# Designing a minibinder against an Hsp90 activator homologue domain

How does a small protein grip the exposed edge of a sheet? This site mixes backbone groups that need hydrogen-bond partners, nonpolar patches and charges of both signs. It belongs to an Activator of Hsp90 ATPase homologue 1/2-like C-terminal domain-containing protein from Alteromonadaceae, possibly shown as just one domain.

Target sequence: MFQFTLNVSLHAPISFLFAAFHEPEYLSEWFAPGNCTVSQIMSSFKEGGRYRIKVIEPNGVEIALTGEYVTILANEKLVFSWAWEDGVEETVMSSVDISFEETSEGEVALTLIHSGFNNQEECDQHQYAWMSCLEKLAVLADKQVAFN

Starting 93-residue binder: SEEEEEVEEILRAIRRALRRALRRSDRDEVTVRIDYEPEGAPDDDDSDDDLFDLLDRVFESLQRLPDEFVYLEFLHILPDGGFHLYIRASREQ

Predicted structure:
């Protein structure tokens, strides 16, 4: 099994950053890599709750991400499962573990671990996609700080 | 059927909200919110799946409308079993 860890420092309130991972209005703004766009978000944000996010690639192909929330500790930790449902049998479920720590006023250290990949290529592709998404999240976070 | 009636009710609420929002704005994109409280069917472990299926049918019906909008659906299921449904309608370029 393969995994990666991303460590990112973001300038925004910890409550905003935590909400950005589950509030559909925020997710739709950042949770698609590169030139992909979000087309649907369904979320039952509770431990054991289900979520589904559909993303449209630039070529018009729609793919669906689904999973369940495993651990929810407000403003501290979010753990959820990760599986693709794009018209074929689901792949083996992977896991995302995100920790949030306020390091100083308005600065948050985000540690993201995505584990359970079957091969290095799949793992690397997800890491690059997450990096692209987290750049968008940083932009969204800057807008919140600049205006409020 | 009961499910078909519920889908149509939600669709009518969405269309009414969109018509109202579009009349007030000449924008290429509008977002409307529909609040829905289920009629006393709280404690069901499968309720999330049933609601996902219901809203998938609503969304499929929106996509089939003969209009120039692309629809984005946001669903936030509340702890008490209700939900907030957000529909963003954007004109296709």
């Amino acid at each position: 099994m393969f995994q990666f860890t991303l460590n990112v420092s973001l300038h925004a309130p910890i409550s905003f950053l935590f909400a950005a991972f589950h509030e559909p209005e925020y997710l739709s703004e950042w949770f698609a890599p590169g030139n992909c766009t979000v087309s649907q978000i369904m979320s039952s944000f509770k431990e054991g709750g289900r979520y589904r996010i559909k993303v449209i690639e630039p070529n018009g192909v729609e793919i669906a991400l689904t999973g369940e929330y495993v651990t929810i500790l407000a403003n501290e930790k979010l753990v959820f499962s990760w599986a693709w449902e794009d018209g074929v049998e689901e792949t083996v479920m992977s896991s995302v573990d995100i920790s949030f720590e306020e390091t100083s006023e308005g600065e948050v250290a985000l540690t993201l671990i995505h584990s359970g990949f079957n091969n290095q290529e799949e793992c690397d592709q997800h890491q690059y996609a997450w990096m692209s998404c987290l750049e968008k999240l940083a932009v969204l976070a800057d807008k919140q700080v600049a205006f409020n | 059927s009961e499910e078909e009636e519920e889908v149509e009710e939600i669709l009518r609420a969405i269309r009414r909200a969109l018509r109202r929002a579009l009349r007030r704005s000449d924008r290429d994109e509008v977002t409307v919110r529909i609040d829905y409280e289920p009629e006393g069917a709280p404690d069901d472990d499968d309720s999330d799946d049933d609601l996902f299926d219901l809203l998938d049918r609503v969304f499929e019906s929106l996509q089939r409308l003969p209009d120039e909008f692309v629809y984005l659906e946001f669903l936030h299921i509340l702890p008490d079993g209700g939900f907030h449904l957000y529909i963003r309608a954007s004109r296709e370029q």

All structures are computer models, and binding effects are estimated from them rather than measured. Each candidate carries mutations in the binder and is compared with the parent, the best design so far.

## F to M at position 52, L to R at position 55, Y to S at position 71

What happens when the second helix and second strand change together?

Prediction: Predicted affinity is much lower, with no reliable pose. In the parent, F52 rests against target M42, R50 and Y51, while L55 and Y71 only graze target M42 and S39. Losing the ring may matter, but no mutation is isolated.

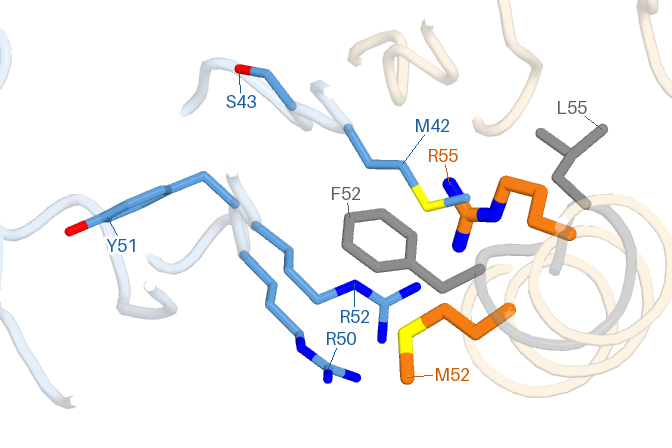
The mutations at 52 and 55, overlaid on the parent's pose near target M42, R50 and Y51, with old side chains gray, new ones orange and target residues blue. Here and below, any dashes link polar atoms that lie close in one sampled model; the text follows the consensus of the predictions, so the two can differ.

## F to M at position 52, F to N at position 74, L to Y at position 75

How does this combination fare?

Prediction: It is predicted to weaken binding, and its placement is uncertain. The parent's F74 covers target P24, E25 and S28, a surface that small, polar asparagine may fill poorly. Positions 52 and 75, both against target M42, could also contribute.

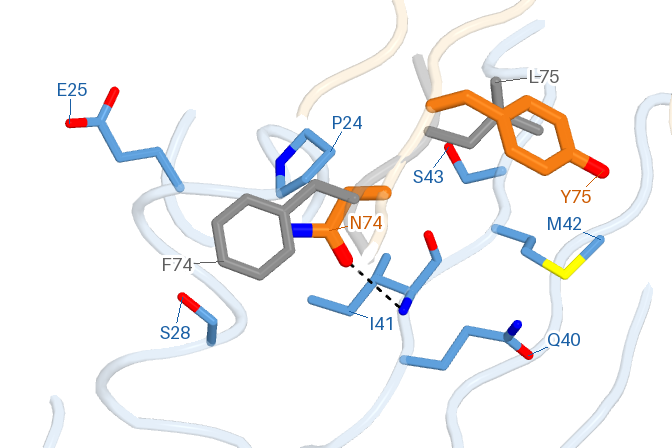
The mutations at 74 and 75, with target P24, E25, S28 and M42.

## D to R at position 48, L to Y at position 55

What do a reversed charge and an added ring do to the second helix?

Prediction: The predicted loss is large, and the pose unresolved. The parent's D48 hydrogen-bonds to target S44 and forms a salt bridge with target K46. Arginine could repel that lysine, though tyrosine might also crowd the interface.

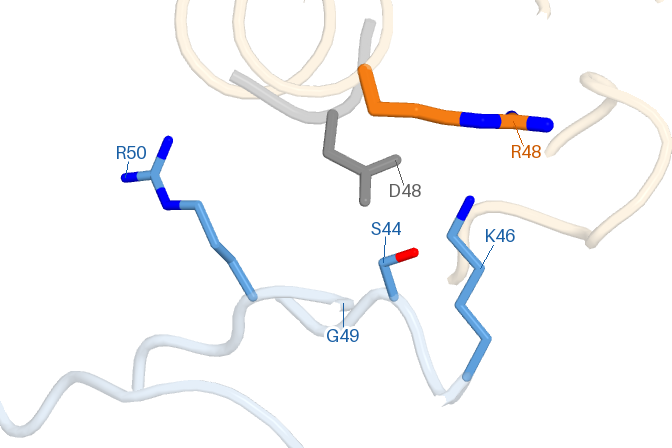
The mutation at 48, with target S44, K46 and R50.

## L to Y at position 75

What does this strand mutation do alone?

Prediction: Predicted affinity is essentially unchanged, so the parent stays. Tyrosine keeps leucine's backbone hydrogen bonds to target I41 and S43 and its contact with target M42. Binder D48 adds a bond to the backbone of target R50. This tolerance points toward positions 52 or 74 in the earlier combination.

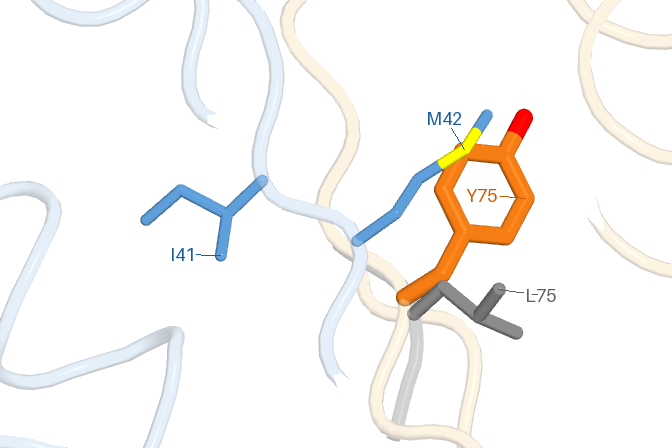
The mutation at 75, with target I41 and M42.

## D to F at position 48, D to N at position 56, L to I at position 75

What follows from replacing two acids and a leucine?

Prediction: A predicted loss follows, without a dependable pose. Neither replacement acid position stays charged, which rules out the salt bridges from D48 to target K46 and from D56 to target R52. Isoleucine's share is unknown.

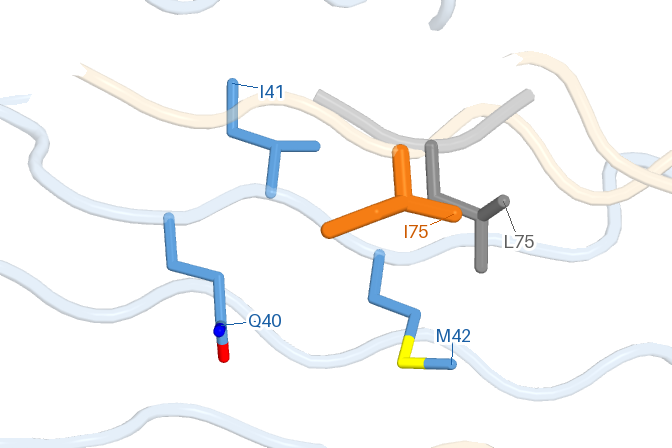
The mutation at 75, with target Q40, I41 and M42.

## D to Y at position 48, L to K at position 75, Y to G at position 86

How do changes across a helix and two strands add up?

Prediction: Together they are predicted to weaken binding, and the model cannot settle on a placement. They remove the acid facing target K46, put a charge beside nonpolar target M42 and delete the ring lying against target E25. Any could be responsible.

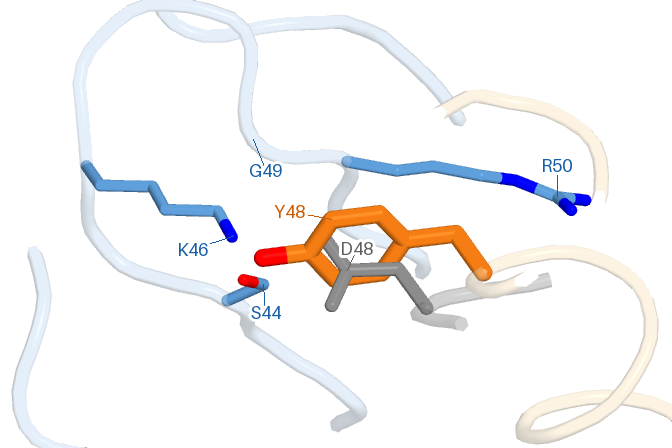
The mutation at 48, overlaid on the parent's pose near target S44, K46 and R50.

## E to Q at position 73, F to L at position 74

What comes of altering these neighbors in the second strand?

Prediction: Predicted affinity is much higher, and this candidate becomes the parent. Q73 keeps glutamate's hydrogen bonds to target Q40 and the I41 backbone, adding backbone pairing with target S39. L74 retains the ring's contacts with target P24, E25 and S28 and also reaches I41. The strand may seat more closely, though the credit cannot be divided.

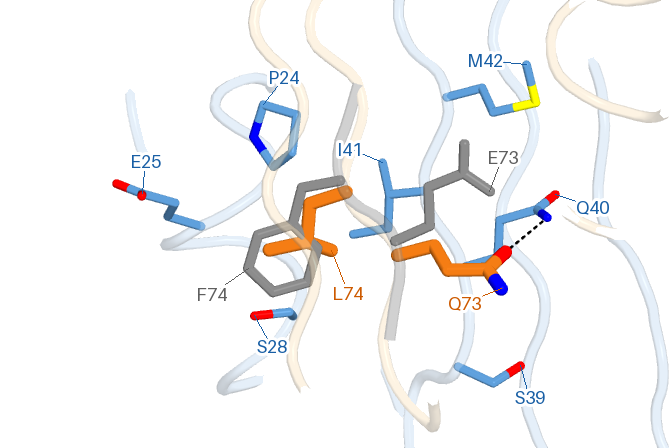
The mutations at 73 and 74, with target P24, S39, Q40 and I41.

## L to E at position 75

How does an acid behave at this strand position?

Prediction: It is predicted to weaken binding. Backbone pairing and contact with target M42 persist, but binder F59 moves from target M42 to S39, and Q73 loses its side-chain bond to target Q40. Binder D56 gains a salt bridge with target K54. Since tyrosine is tolerated, charge beside the methionine is a plausible problem.

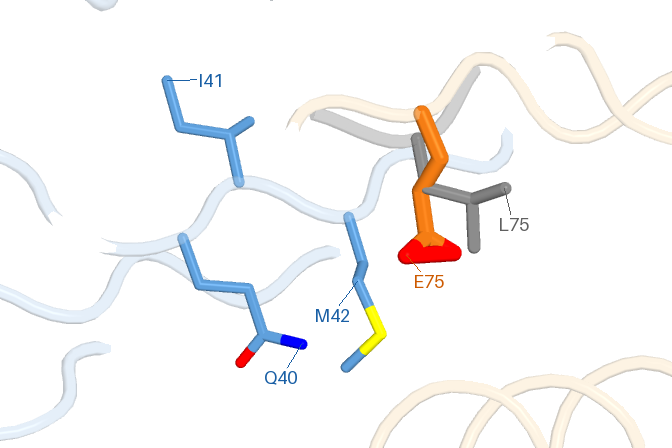
The mutation at 75, with target Q40, I41 and M42.

## H to S at position 76

What does a smaller side chain do further along the strand?

Prediction: A large predicted gain makes this the new parent. Serine touches target P24, as histidine does. Elsewhere, binder R33 and D53 gain salt bridges with target E25 and R50. D48 trades its bond to target S44 for packing against K46, and F52 loses contact with target R52. Less bulk may let the whole binder settle differently.

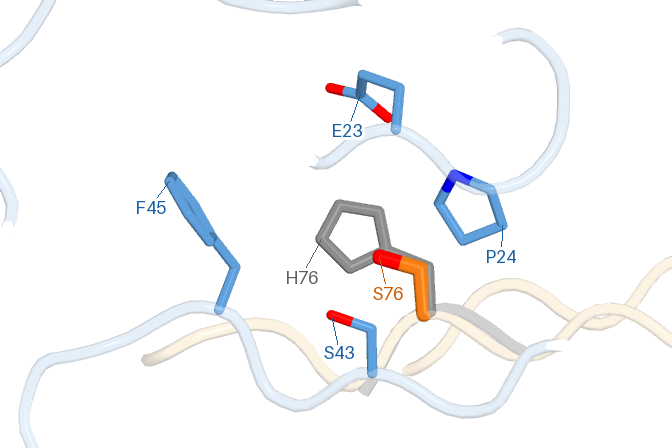
The mutation at 76, with target E23, P24, S43 and F45.

## D to S at position 48, F to L at position 52

What if two helix side chains shrink?

Prediction: Predicted affinity is far lower. S48 makes no lasting contact, giving up target K46, while L52 keeps target M42 but loses R50 and Y51. Salt bridges from binder D45 and D53 also disappear, as does F59's contact with target M42. The pair apparently loosens the helix's hold.

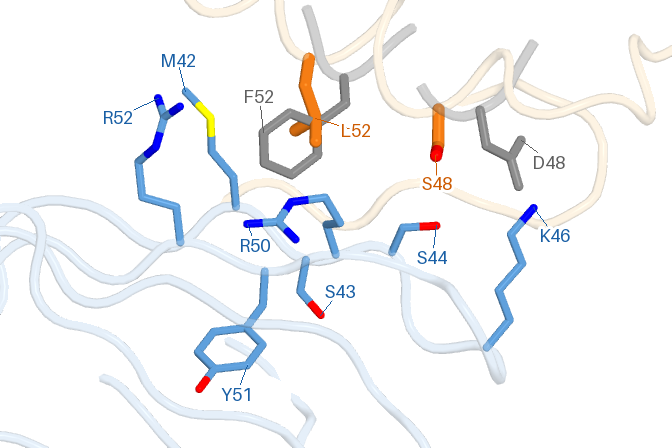
The mutations at 48 and 52, with target M42, K46, R50 and Y51.

## A to D at position 13, Q to K at position 63, I to M at position 77

What is the effect of these scattered mutations?

Prediction: They are predicted to strengthen binding, and all pass into the parent. K63 forms a salt bridge with target E62, where glutamine has no stable partner. M77 keeps isoleucine's backbone pairing with target S43 and contact with S44, while position 13 stays off the interface. Binder E60 pairs with target K54, and D48 regains target S44. The added charge pairs are a plausible cause.

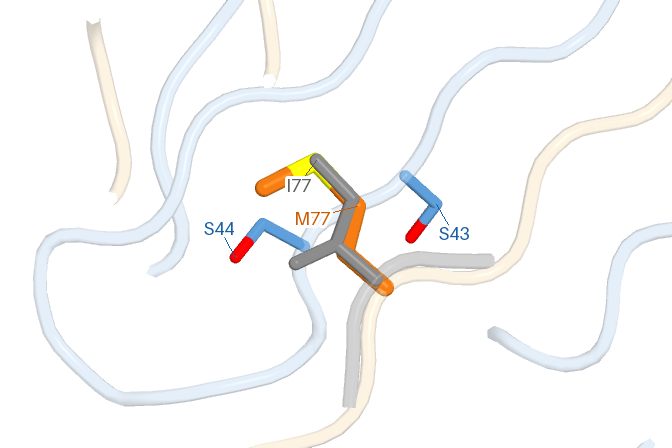
The mutation at 77, with target S43 and S44.

## H to T at position 84

How does this third-strand mutation fare?

Prediction: Predicted affinity is lower, although neither side chain holds a contact with the target. Binder R33 loses its salt bridge with target E25, while L72 gains contact with target S28. The effect seems indirect, and its route is unclear.

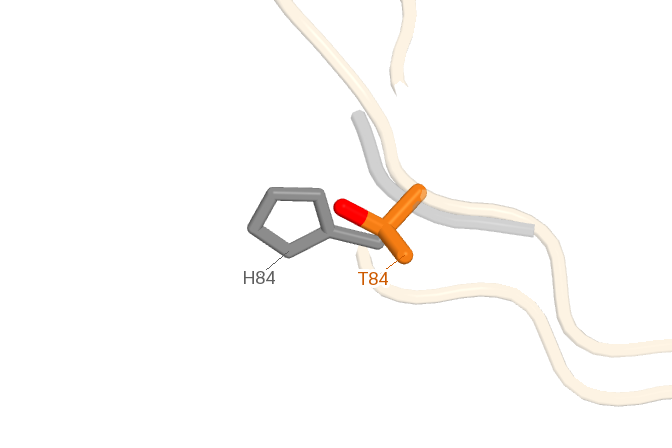
The mutation at 84, with no target residue close enough to draw.

## P to G at position 42, M to I at position 77

What do a loop mutation and a return to isoleucine bring?

Prediction: There is no clear predicted change, and the parent stays. Binder position 42 remains off the interface, and I77 matches methionine's contacts with target S43 and S44. Methionine is therefore probably not the source of the earlier gain.

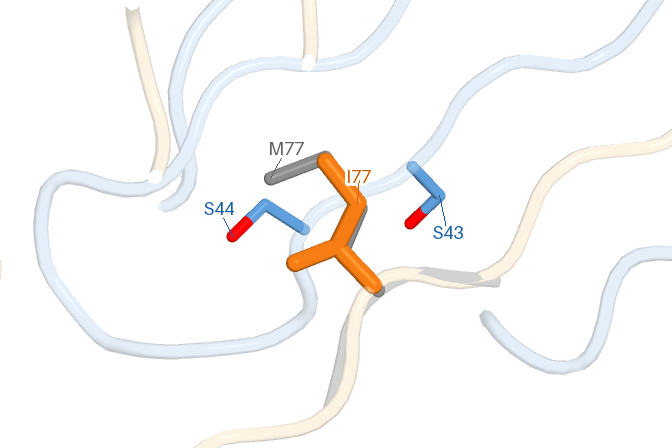
The mutation at 77, with target S43 and S44.

## D to L at position 48, L to T at position 75, P to Y at position 79

How does the interface respond to this trio?

Prediction: It is predicted to weaken binding greatly, and the pose shifts. L48 loses target S44 and K46, merely brushing R50. T75 gives up backbone pairing and target M42, touching P24 and I41 instead. Y79 loses proline's faint contact with target F45. The shift also brings binder E60 near the like-charged target E62. No single cause can be separated.

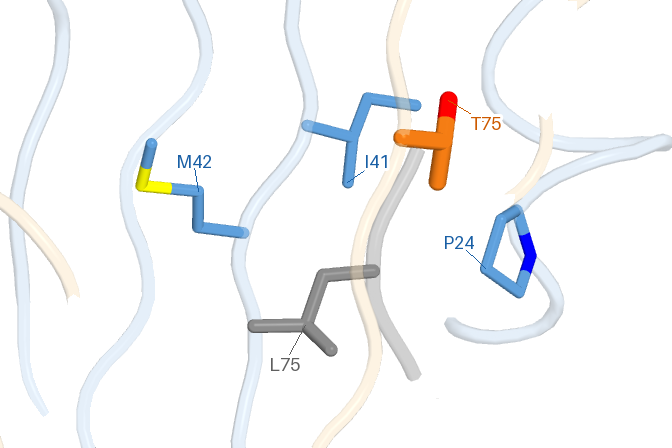
The mutation at 75, with target P24, I41 and M42.

## R to M at position 33, F to W at position 52, L to W at position 74

What do two tryptophans and a methionine do?

Prediction: The result is a large predicted loss, with no trustworthy pose. Methionine cannot keep R33's salt bridge with target E25. The tryptophans may be too bulky for the surfaces around target M42 and P24, but neither is tested alone.

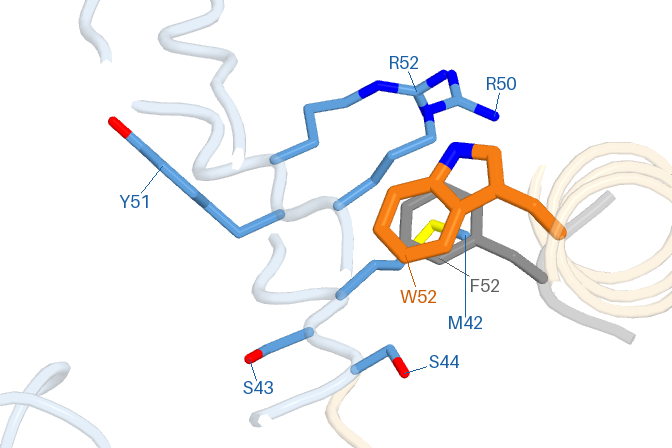
The mutation at 52, with target M42, R50 and Y51.

## I to L at position 34

What does this swap in the first strand do?

Prediction: Predicted affinity stays about level, and the parent is kept. Neither of these similar side chains makes a lasting target contact.

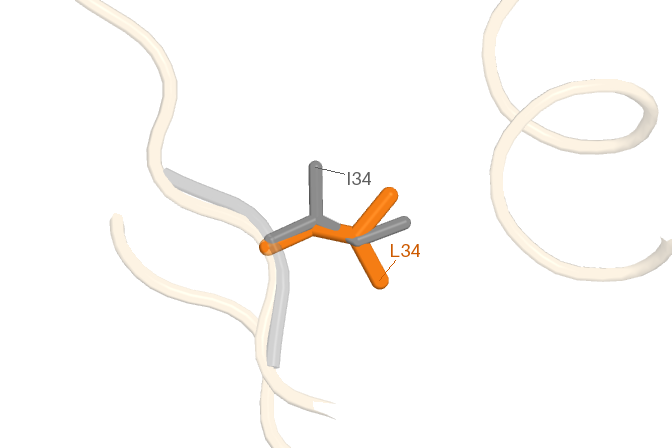
The mutation at 34, with no target residue close enough to draw.

## What does this target want from a binder?

The best design carries D13, K63, Q73, L74, S76 and M77. Its predicted affinity is much higher than the starting binder's, and its interface is modelled with confidence.

Final sequence: SEEEEEVEEILRDIRRALRRALRRSDRDEVTVRIDYEPEGAPDDDDSDDDLFDLLDRVFESLKRLPDEFVYLQLLSMLPDGGFHLYIRASREQ

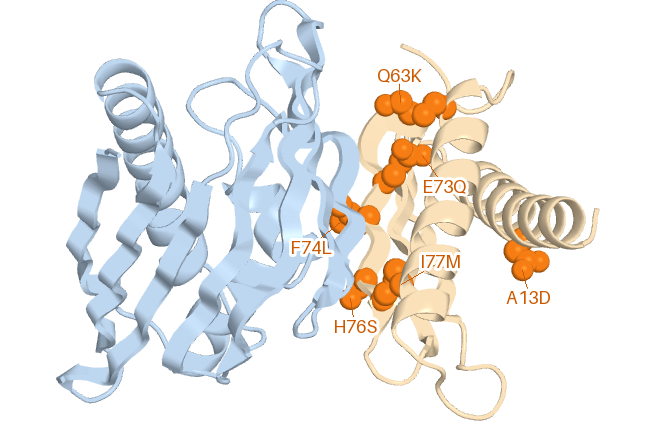
The final complex, with the target pale blue, the binder pale orange and side chains that differ from the start as orange spheres.

The predictions favor a binder strand that pairs its backbone with target S39, I41 and S43, using positions 73, 75 and 77. Along it, they favor neutral Q73 together with medium-sized, nonpolar L74, and a small serine at 76 beside target P24. Position 75 accepts leucine or tyrosine against target M42, and position 77 accepts isoleucine or methionine.

On the binder's helix, they favor keeping F52 against target M42, R50 and Y51, with F59 also covering M42. Complementary charges surround this patch: binder D48 faces target K46, D49 and D53 face R50, D56 faces R52, and E60 faces K54. Binder K63 and R33 meet target E62 and E25.

The predictions argue against glutamate at 75 and threonine at 84. They also caution against replacing D48 or F52: every such candidate has lower predicted affinity, although each carries other mutations too.